A series of antibody variants against a Photorhabdus protein

The target was a Photorhabdus protein, or possibly one domain of it, listed as "Photorhabdus luminescens subsp. laumondii TTO1 complete genome segment 2/17".

Target sequence: MKHESIQLAREEVNAIIKLILYIKFECEDPGTLIYSSSPLINSALEKMLNMYGYKDDWDKVFSKFLEADKNFVIKRVEYLEKHENSPLDEGIKQQILSNHAYPYKW

Starting antibody Fv, numbered sequentially along its heavy (H:) and light (L:) chains: VH: QVQLVQSGAEVKKPGASVKVSCKAFGYLFRRHFIHWVRQAPGQGLEWVGWINAGSGDTNYAQKFQGRVTMTRDTSISTAYMELSRLRSDDTAVYYCARRLLSVTHLDIWGQGTMVTVSS VL: DIQMTQSPSSVSASVGDRVTIACRASESILDELNWYQQRPGKAPQLLIYAATSLYSGVPSRFSGSGSGTDFTLTINSLQPEDFATYYCQQMDFFLSTFGGGTKLEIK

Here is the predicted structure of the unmutated complex.
């Protein structure tokens, strides 16, 4: 991957973090699934979270992902399976679920 | 309908503890955060801390470290704040308020719980 | 810890007036500043978040401005229901501090 540098204000970083969290964990529009499970968006999110604050502090915010809360993520992935009229390979499905749950620990 | 409903008023003696409850309705309680904010009579708002309703992790204002304990019971969508070793200057209305995961503001507030500490 | 200084502590104004309330942070808080209204005997209610964003259902006569350390809440064309105490709040994902409040009294 070719790396490029841009300068962002901390306010711009804050806004992007909030947008990503909304899309992943609060938005119910099924059209957002490809973004909420994106490894590239997750890579950018990781860099922004590390820049914004202390890693341990974020662990308090994104500590354990409860089984009941996993159902929201699972239902969104299941929408994709239903839409394509075939089940996903289990390895791919677990990768998509893990990507969607990030920054929570799956 | 999204709302937070708090337990009733409490009267306590100095040195006692108090535990205030905050029951959530109409949203996914365990996804988000509950903040606690207090207001002494005639005074301003003072932030006490938050609990992650899902994980149970907490973060307290330095002033309350060692005296406050926040807990929750996800099976009944209820958060709790316990304040120990009460003194007269802990007399206040205690509010719970919701913070959605993706924001840094308090959008829904409980009605408040009056705690009176008197000898 | 971040300190939030609100001024004035009280203000009297007439219906129809423009009122401004100031809030200053002891260090830069970016845009992580919220405004709340508290009517007598009631819980606070969110008005403005992220310094300038109007919360859903809040009348457009309320506006917020500022970034960094200096923030302002403006009420254009003051209405009788606007008498209340107004609080600014610094809040990020981890910590929060409230300002001391500004009591708005309607003449």
């Amino acid at each position: 991957m070719k790396h490029e540098s841009i300068q962002l204000a901390r306010e711009e970083v804050n806004a992007i973090i909030k947008l990503i969290l909304y899309i992943k964990f609060e938005c119910e529009d099924p059209g957002t699934l490809i973004y909420s499970s994106s490894p590239l968006i997750n890579s950018a999110l990781e860099k922004m979270l590390n820049m914004y604050g202390y890693k341990d502090d974020w662990d308090k915010v994104f500590s354990k992902f409860l089984e009941a809360d996993k159902n929201f993520v699972i239902k969104r992935v299941e929408y994709l399976e239903k839409h394509e009229n075939s089940p996903l390979d289990e390895g791919i499905k677990q990768q998509i679920l893990s990507n969607h749950a990030y920054p929570y620990k799956w | 309908q999204v709302q937070l409903v708090q337990s009733g008023a409490e009267v306590k003696k100095p040195g006692a503890s108090v535990k205030v409850s905050c029951k959530a309705f109409g949203y996914l309680f365990r996804r988000h955060f509950i903040h606690w904010v207090r207001q002494a009579p005639g005074q301003g708002l003072e932030w006490v801390g938050w609990i992650n309703a899902g994980s149970g992790d907490t973060n307290y204002a330095q002033k309350f470290q060692g005296r406050v304990t926040m807990t929750r019971d996800t099976s009944i969508s209820t958060a709790y704040m316990e304040l120990s070793r009460l003194r007269s200057d802990d007399t206040a209305v205690y509010y719970c308020a919701r913070r959605l995961l993706s924001v840094t503001h308090l959008d829904i507030w409980g009605q408040g719980t009056m705690v009176t500490v008197s000898s | 810890d971040i300190q939030m200084t609100q001024s004035p502590s009280s203000v009297s104004a007439s219906v129809g007036d423009r009122v401004t309330i100031a809030c200053r942070a002891s260090e830069s808080i970016l845009d992580e500043l919220n405004w709340y209204q508290q009517r007598p005997g009631k819980a606070p209610q969110l008005l403005i978040y992220a310094a300038t964003s109007l919360y859903s259902g809040v009348p457009s006569r309320f506006s917020g401005s500022g970034s960094g350390t200096d923030f302002t809440l403006t009420i254009n064309s003051l209405q009788p229901e606007d008498f209340a105490t107004y609080y600014c709040q610094q809040m990020d994902f981890f910590l929060s501090t409230f300002g001391g409040g500004t009591k708005l009294e309607i003449k």

All structures and binding outcomes described here were predicted by computer, not measured.

Once H:D57A + L:L30Y was introduced, the antibody became a tighter predicted binder. In CDR-H2, H:D57 had rested against target K60 and hydrogen-bonded to target S63, whereas alanine only grazed them. In CDR-L1, tyrosine lay against target R10 and E11, as leucine had. Its broader ring may have suited those long side chains, or removing the aspartate may have lowered the cost of shedding water, but the two effects could not be separated. This variant became the current lead.

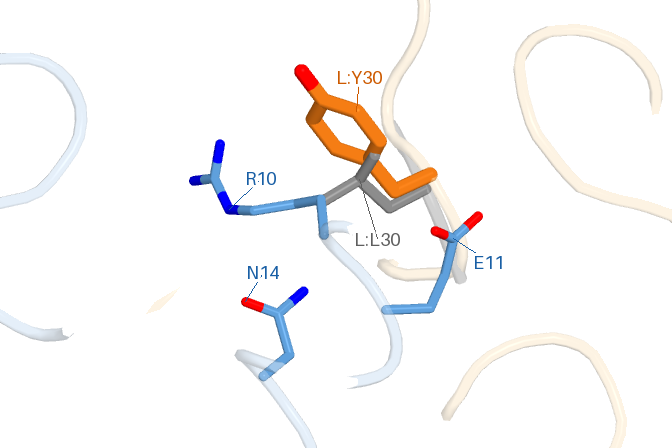
L:L30Y is shown with the old side chain in gray, the new one in orange, and target R10, E11 and N14 in blue. Only one of the repeated predictions is pictured each time, with dashes for its possible hydrogen bonds; a bond that most other predictions lack is treated as absent in the text.

With H:T104E + L:F93Y, predicted affinity fell sharply, and no reliable complex emerged. In the current lead, H:T104 of CDR-H3 hydrogen-bonded to target K18, while L:F93 of CDR-L3 nestled among target I17, K18, L21 and W58. Glutamate might in principle have paired with the lysine, but its length may have been unsuitable, as may a tyrosine hydroxyl in that largely nonpolar patch. Neither mutation was kept.

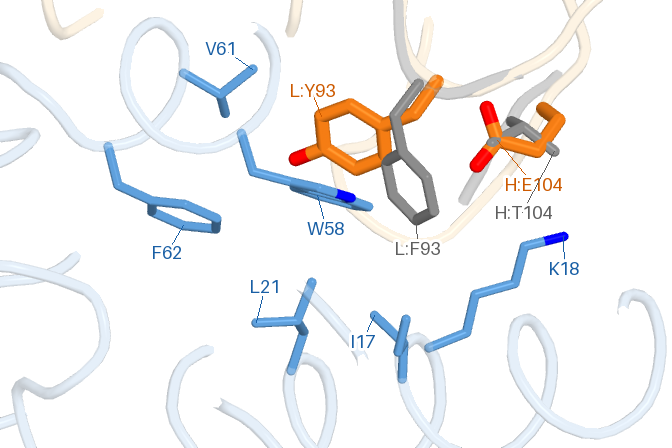
L:F93Y and H:T104E are shown with target I17, K18, L21 and W58.

The H:T104F + L:Y30F variant was predicted to bind far worse than the current lead and could not be placed on the target with confidence. Each mutation removed a hydroxyl. That of H:T104 had bonded to target K18, whereas L:Y30 had simply leaned on target R10 and E11. The heavy-chain mutation therefore offered the readier explanation, though it was not tested alone.

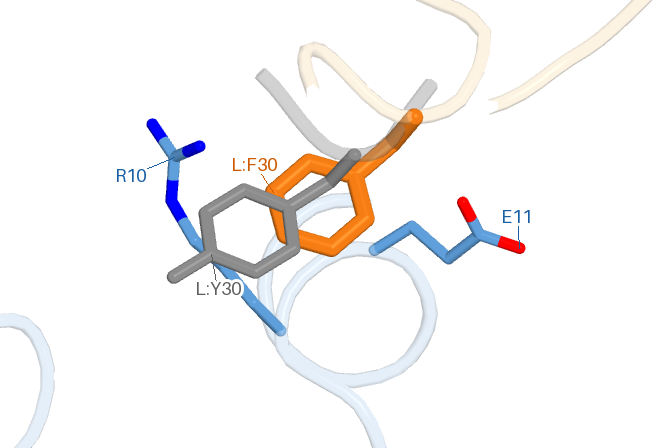
L:Y30F is shown beside target R10 and E11.

As a result of H:G54F + H:A57Y, computed affinity decreased steeply, leaving the binding geometry uncertain. Both CDR-H2 residues had made only glancing contact, H:G54 with target L66 and D69, and H:A57 with target K60 and S63. There may have been no room for aromatic rings, or the loop may have needed a backbone shape that glycine adopts most easily.

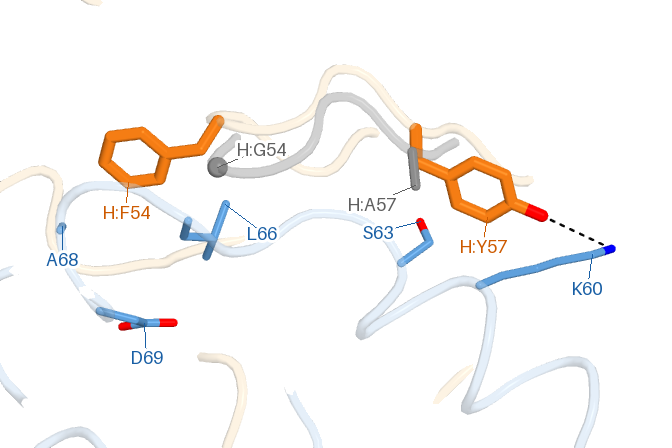
H:G54F and H:A57Y are shown with target K60, S63, L66 and D69.

Once H:R30N + L:F93V was introduced, the antibody became a much weaker predicted binder, with no dependable bound structure. In CDR-H1, H:R30 had lain against target A68 and formed a salt bridge with target D69, which neutral asparagine could not reproduce. Valine was probably too short to span the helical surface that L:F93 had covered. Either loss could have contributed.

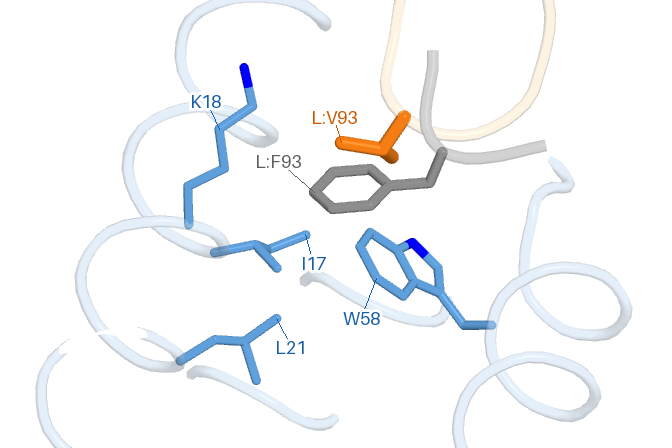
L:F93V is shown among target I17, K18, L21 and W58.

With H:L101A + L:Y30H, modelled affinity fell far below that of the current lead, and the new contacts could not be established. Alanine removed most of the CDR-H3 side chain that had touched target F25, while histidine offered a smaller, more polar ring to target R10 and E11. Reduced nonpolar contact was a plausible cause at either site.

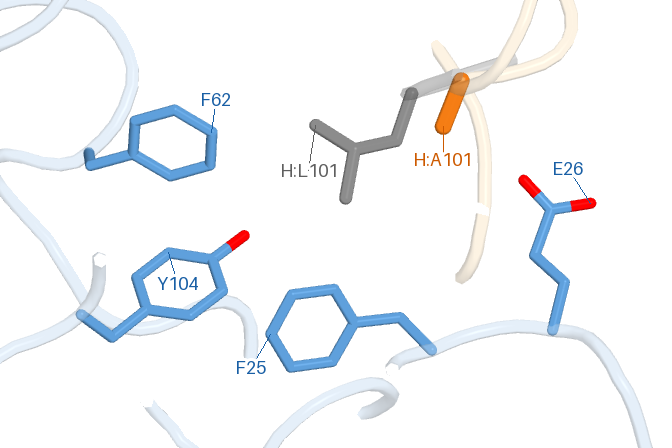
H:L101A is shown with target F25, E26, F62 and Y104.

The H:R31H + H:T104S variant was expected to bind much worse and gave no trustworthy complex. H:R31 of CDR-H1 had hydrogen-bonded to the backbone of target F25 and rested on target F72, a reach that histidine probably lacked. Serine retained the hydroxyl of H:T104 but not its methyl group, which may have helped seat it against target K18.

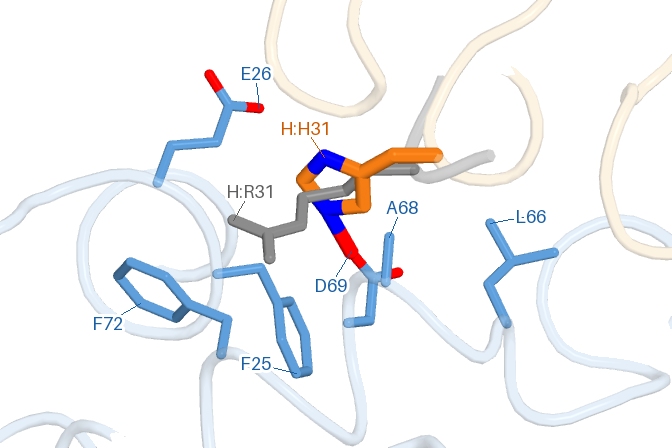
H:R31H is shown with target F25, E26, D69 and F72.

As a result of H:G54I + H:T104Y, predicted affinity decreased greatly, and the antibody's placement was unresolved. Both mutations added bulk, at a glycine near target L66 and D69 and at the threonine bonded to target K18. Crowding or loop distortion would fit the earlier results with large residues at these positions. The current lead still carried only H:D57A + L:L30Y.

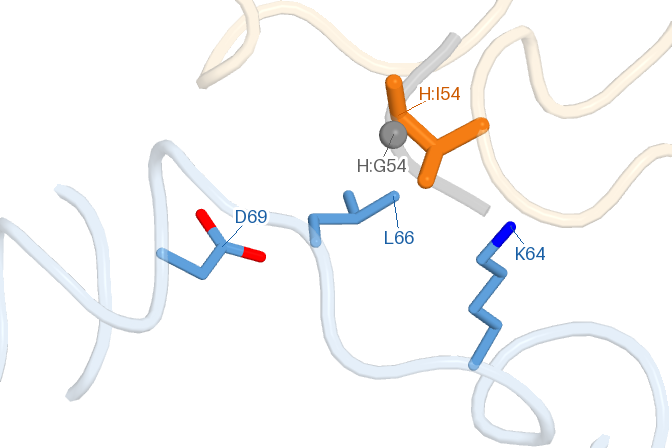
H:G54I is shown near target K64, L66 and D69.

Once H:R30T + L:E32N was introduced, the antibody became a weaker binder in the prediction. Threonine gave up the salt bridge to target D69 and scarcely reached it, although neighboring H:R31 took over the pairing. In CDR-L1, asparagine lost the hydrogen bond that L:E32 had made to target N14, and elsewhere L:F93 slipped away from target L21. Since the salt bridge was replaced, the light-chain losses may have mattered more. The pair was set aside.

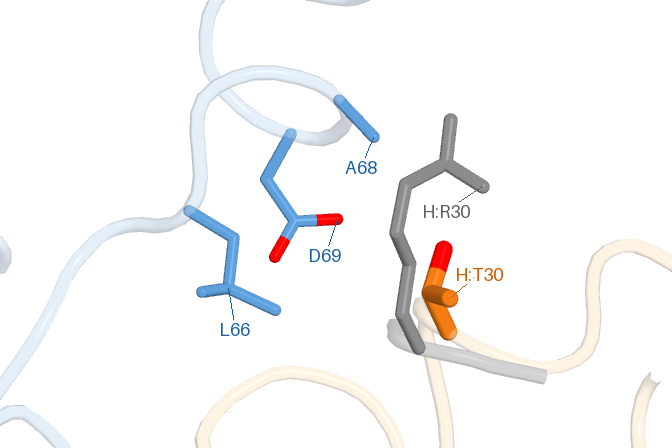
H:R30T is shown with target L66, A68 and D69.

With L:F93V + L:F94I, computed affinity fell steeply, and no credible binding arrangement remained. The adjacent CDR-L3 rings had both contacted target W58, with L:F93 also covering target I17, K18 and L21, and L:F94 covering target Y54, D57 and V61. Both replacements were nonpolar, which suggested that this helical surface called for size or flatness as well as hydrophobicity.

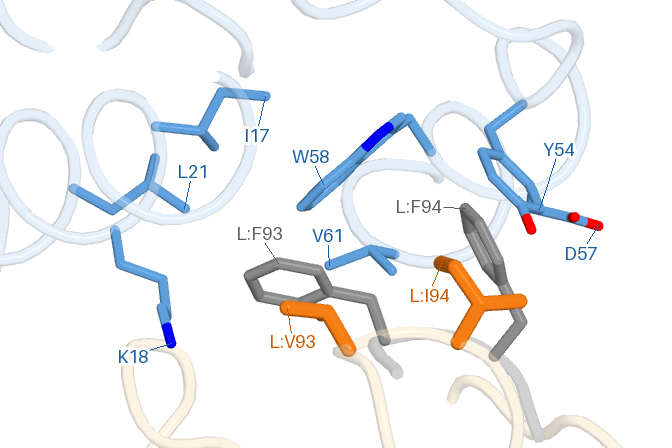
L:F93V and L:F94I are shown with target I17, L21, Y54, W58 and V61.

The H:G54L + L:F94R variant was predicted to bind far worse, with a structure too uncertain to interpret. Leucine again enlarged the glycine position near target L66 and D69. Arginine could conceivably have paired with target D57, but it replaced a ring lying against target Y54, W58 and V61, where burying a charge would probably be costly.

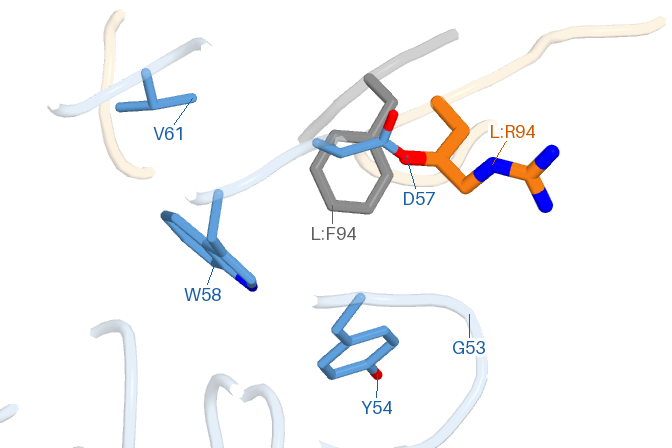
L:F94R is shown with target Y54, D57, W58 and V61.

As a result of H:L28T + H:N52Y, predicted affinity increased. H:N52 had hydrogen-bonded to the backbone of target V61, whereas tyrosine lay against that valine and reached target Y104 with a hydrogen bond. Along the same CDR-H2 loop, H:S55 gained bonds to the backbone of target K60 and V61, and H:A57 settled against that lysine. These gains apparently outweighed the contacts lost between H:H32 and target E26, H:L101 and target F25, and L:F93 and target L21. Neither H:L28 nor its replacement touched the target consistently, though an indirect effect remained possible. Both mutations joined the current lead.

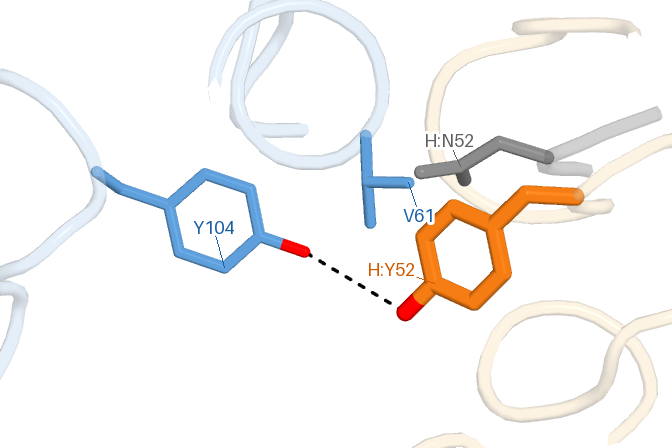
H:N52Y is shown with target V61 and Y104.

Once H:R31K + H:T104Y was introduced, the antibody became a far weaker predicted binder than this new lead. Lysine lost the arginine's hold on target F72 and the backbone of target F25. The new tyrosine touched target N14 and K18, but hydrogen-bonded to the backbone of the former instead of to the latter. Elsewhere, L:S28 gained a bond to target E11 and L:F93 regained target L21, while H:R30 lost its salt bridge to target D69 and H:Y52 its bond to target Y104. The new contacts seemed to come at the expense of more valuable ones.

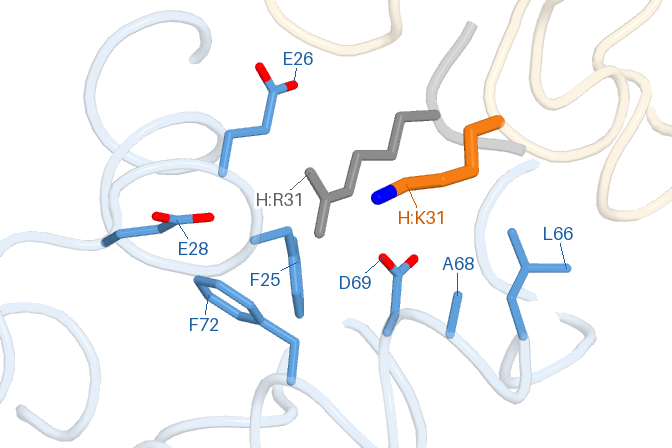
H:R31K is shown with target F25, L66, A68, D69 and F72.

With H:L101M + L:F93T, modelled affinity fell. Methionine preserved the contacts that H:L101 now made with target L21 and F62. Threonine, however, touched only target W58, whereas L:F93 had also reached target N14, I17 and K18. H:S102 lost contact with target L21 as well. The missing ring seemed the likelier cause, and the current lead was unchanged.

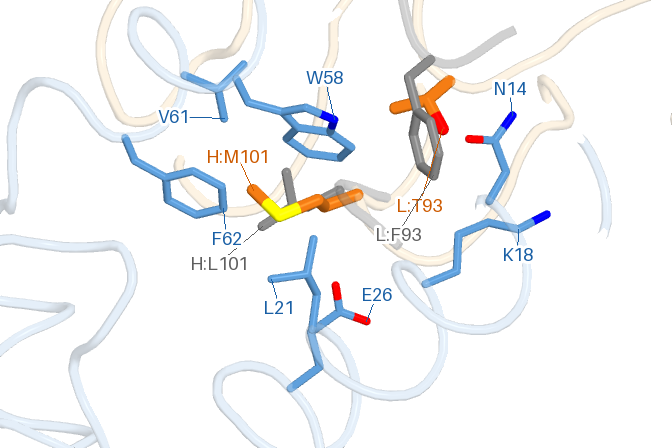
H:L101M and L:F93T are shown with target N14, K18, L21, W58 and F62.

The H:S55R + H:S102T variant was computed to bind much worse and had no well-defined position on the target. H:S55 had bonded to the backbone of target K60 and V61. H:S102 of CDR-H3 had fitted against target K18, L21 and Y22, bonding to target E26 through both backbone and side chain. Either site may have been too confined for a larger residue.

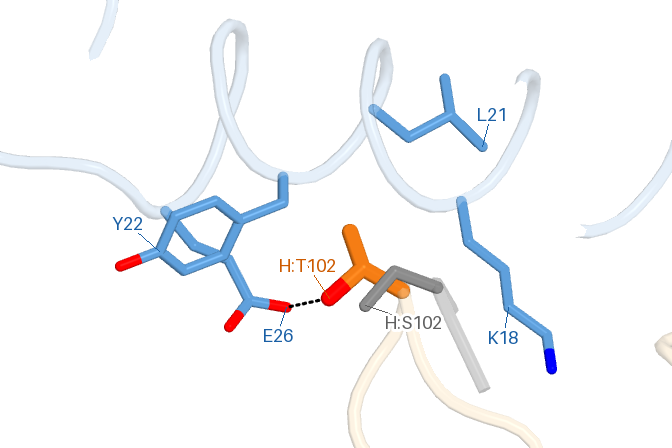
H:S102T is shown with target K18, L21, Y22 and E26.

As a result of H:R30T + H:L100R, predicted affinity increased greatly. In CDR-H3, H:L100 had presented a nonpolar side chain to the acidic target E26, and arginine turned that contact into a salt bridge. H:T30 kept contact with target L66 and hydrogen-bonded to target D69, whose salt bridge passed from H:R30 to H:R31. H:L101 also regained target F25. Because H:R30T had earlier accompanied a decline, the new charge pair was an attractive explanation, but that variant had a different partner mutation and background. Both mutations were kept.

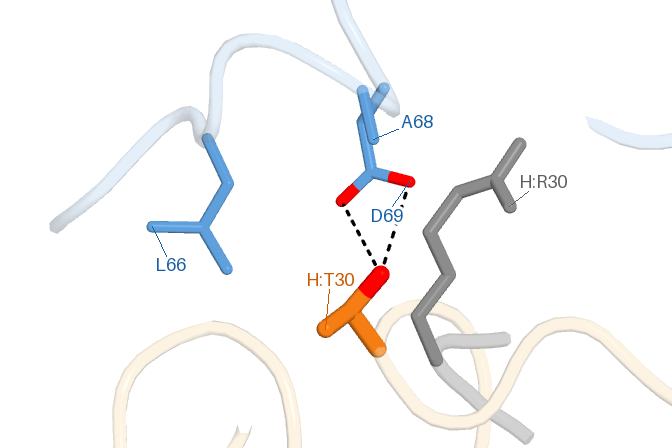
H:R30T is shown beside target L66, A68 and D69.

This variant was the best of the series and was predicted to bind far better than the start. It carried H:L28T + H:R30T + H:N52Y + H:D57A + H:L100R + L:L30Y.

Final sequence: VH: QVQLVQSGAEVKKPGASVKVSCKAFGYTFTRHFIHWVRQAPGQGLEWVGWIYAGSGATNYAQKFQGRVTMTRDTSISTAYMELSRLRSDDTAVYYCARRRLSVTHLDIWGQGTMVTVSS VL: DIQMTQSPSSVSASVGDRVTIACRASESIYDELNWYQQRPGKAPQLLIYAATSLYSGVPSRFSGSGSGTDFTLTINSLQPEDFATYYCQQMDFFLSTFGGGTKLEIK

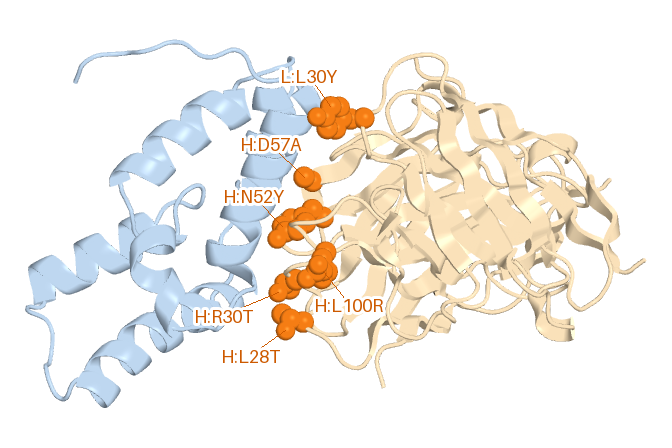
The whole final complex is shown with the target in pale blue, the binder in pale orange, and the side chains that differ from the start as orange spheres.

The predictions favored a binder that covered the target's nonpolar helical surface and supplied partners for its charges. Phenylalanines at L:93 and L:94 lay around target W58, H:L101 met target L21, F25 and F62, and H:F33, H:W50 and H:Y52 gathered on target V61, with the tyrosine also bonding to target Y104. Arginines at H:100 and H:31 paired with target E26 and D69, respectively, and L:D92 paired with target R10. Small hydroxyl-bearing residues suited the close polar contacts: H:S55 with the target backbone, H:S102 with target E26, and H:T104 with target K18. Threonine could serve at H:30 when H:R31 supplied the charge.

The predictions disfavored variants that replaced either CDR-L3 phenylalanine, exchanged H:R31 or H:T104 even for similar residues, or added bulk at H:G54, H:S55 or H:S102. Because every variant changed two positions, these preferences remained inferences from pairs. Overall, they favored keeping the aromatic patch and the small, closely fitted residues intact, while offering a tyrosine to target V61 and Y104 and a positive charge to target E26.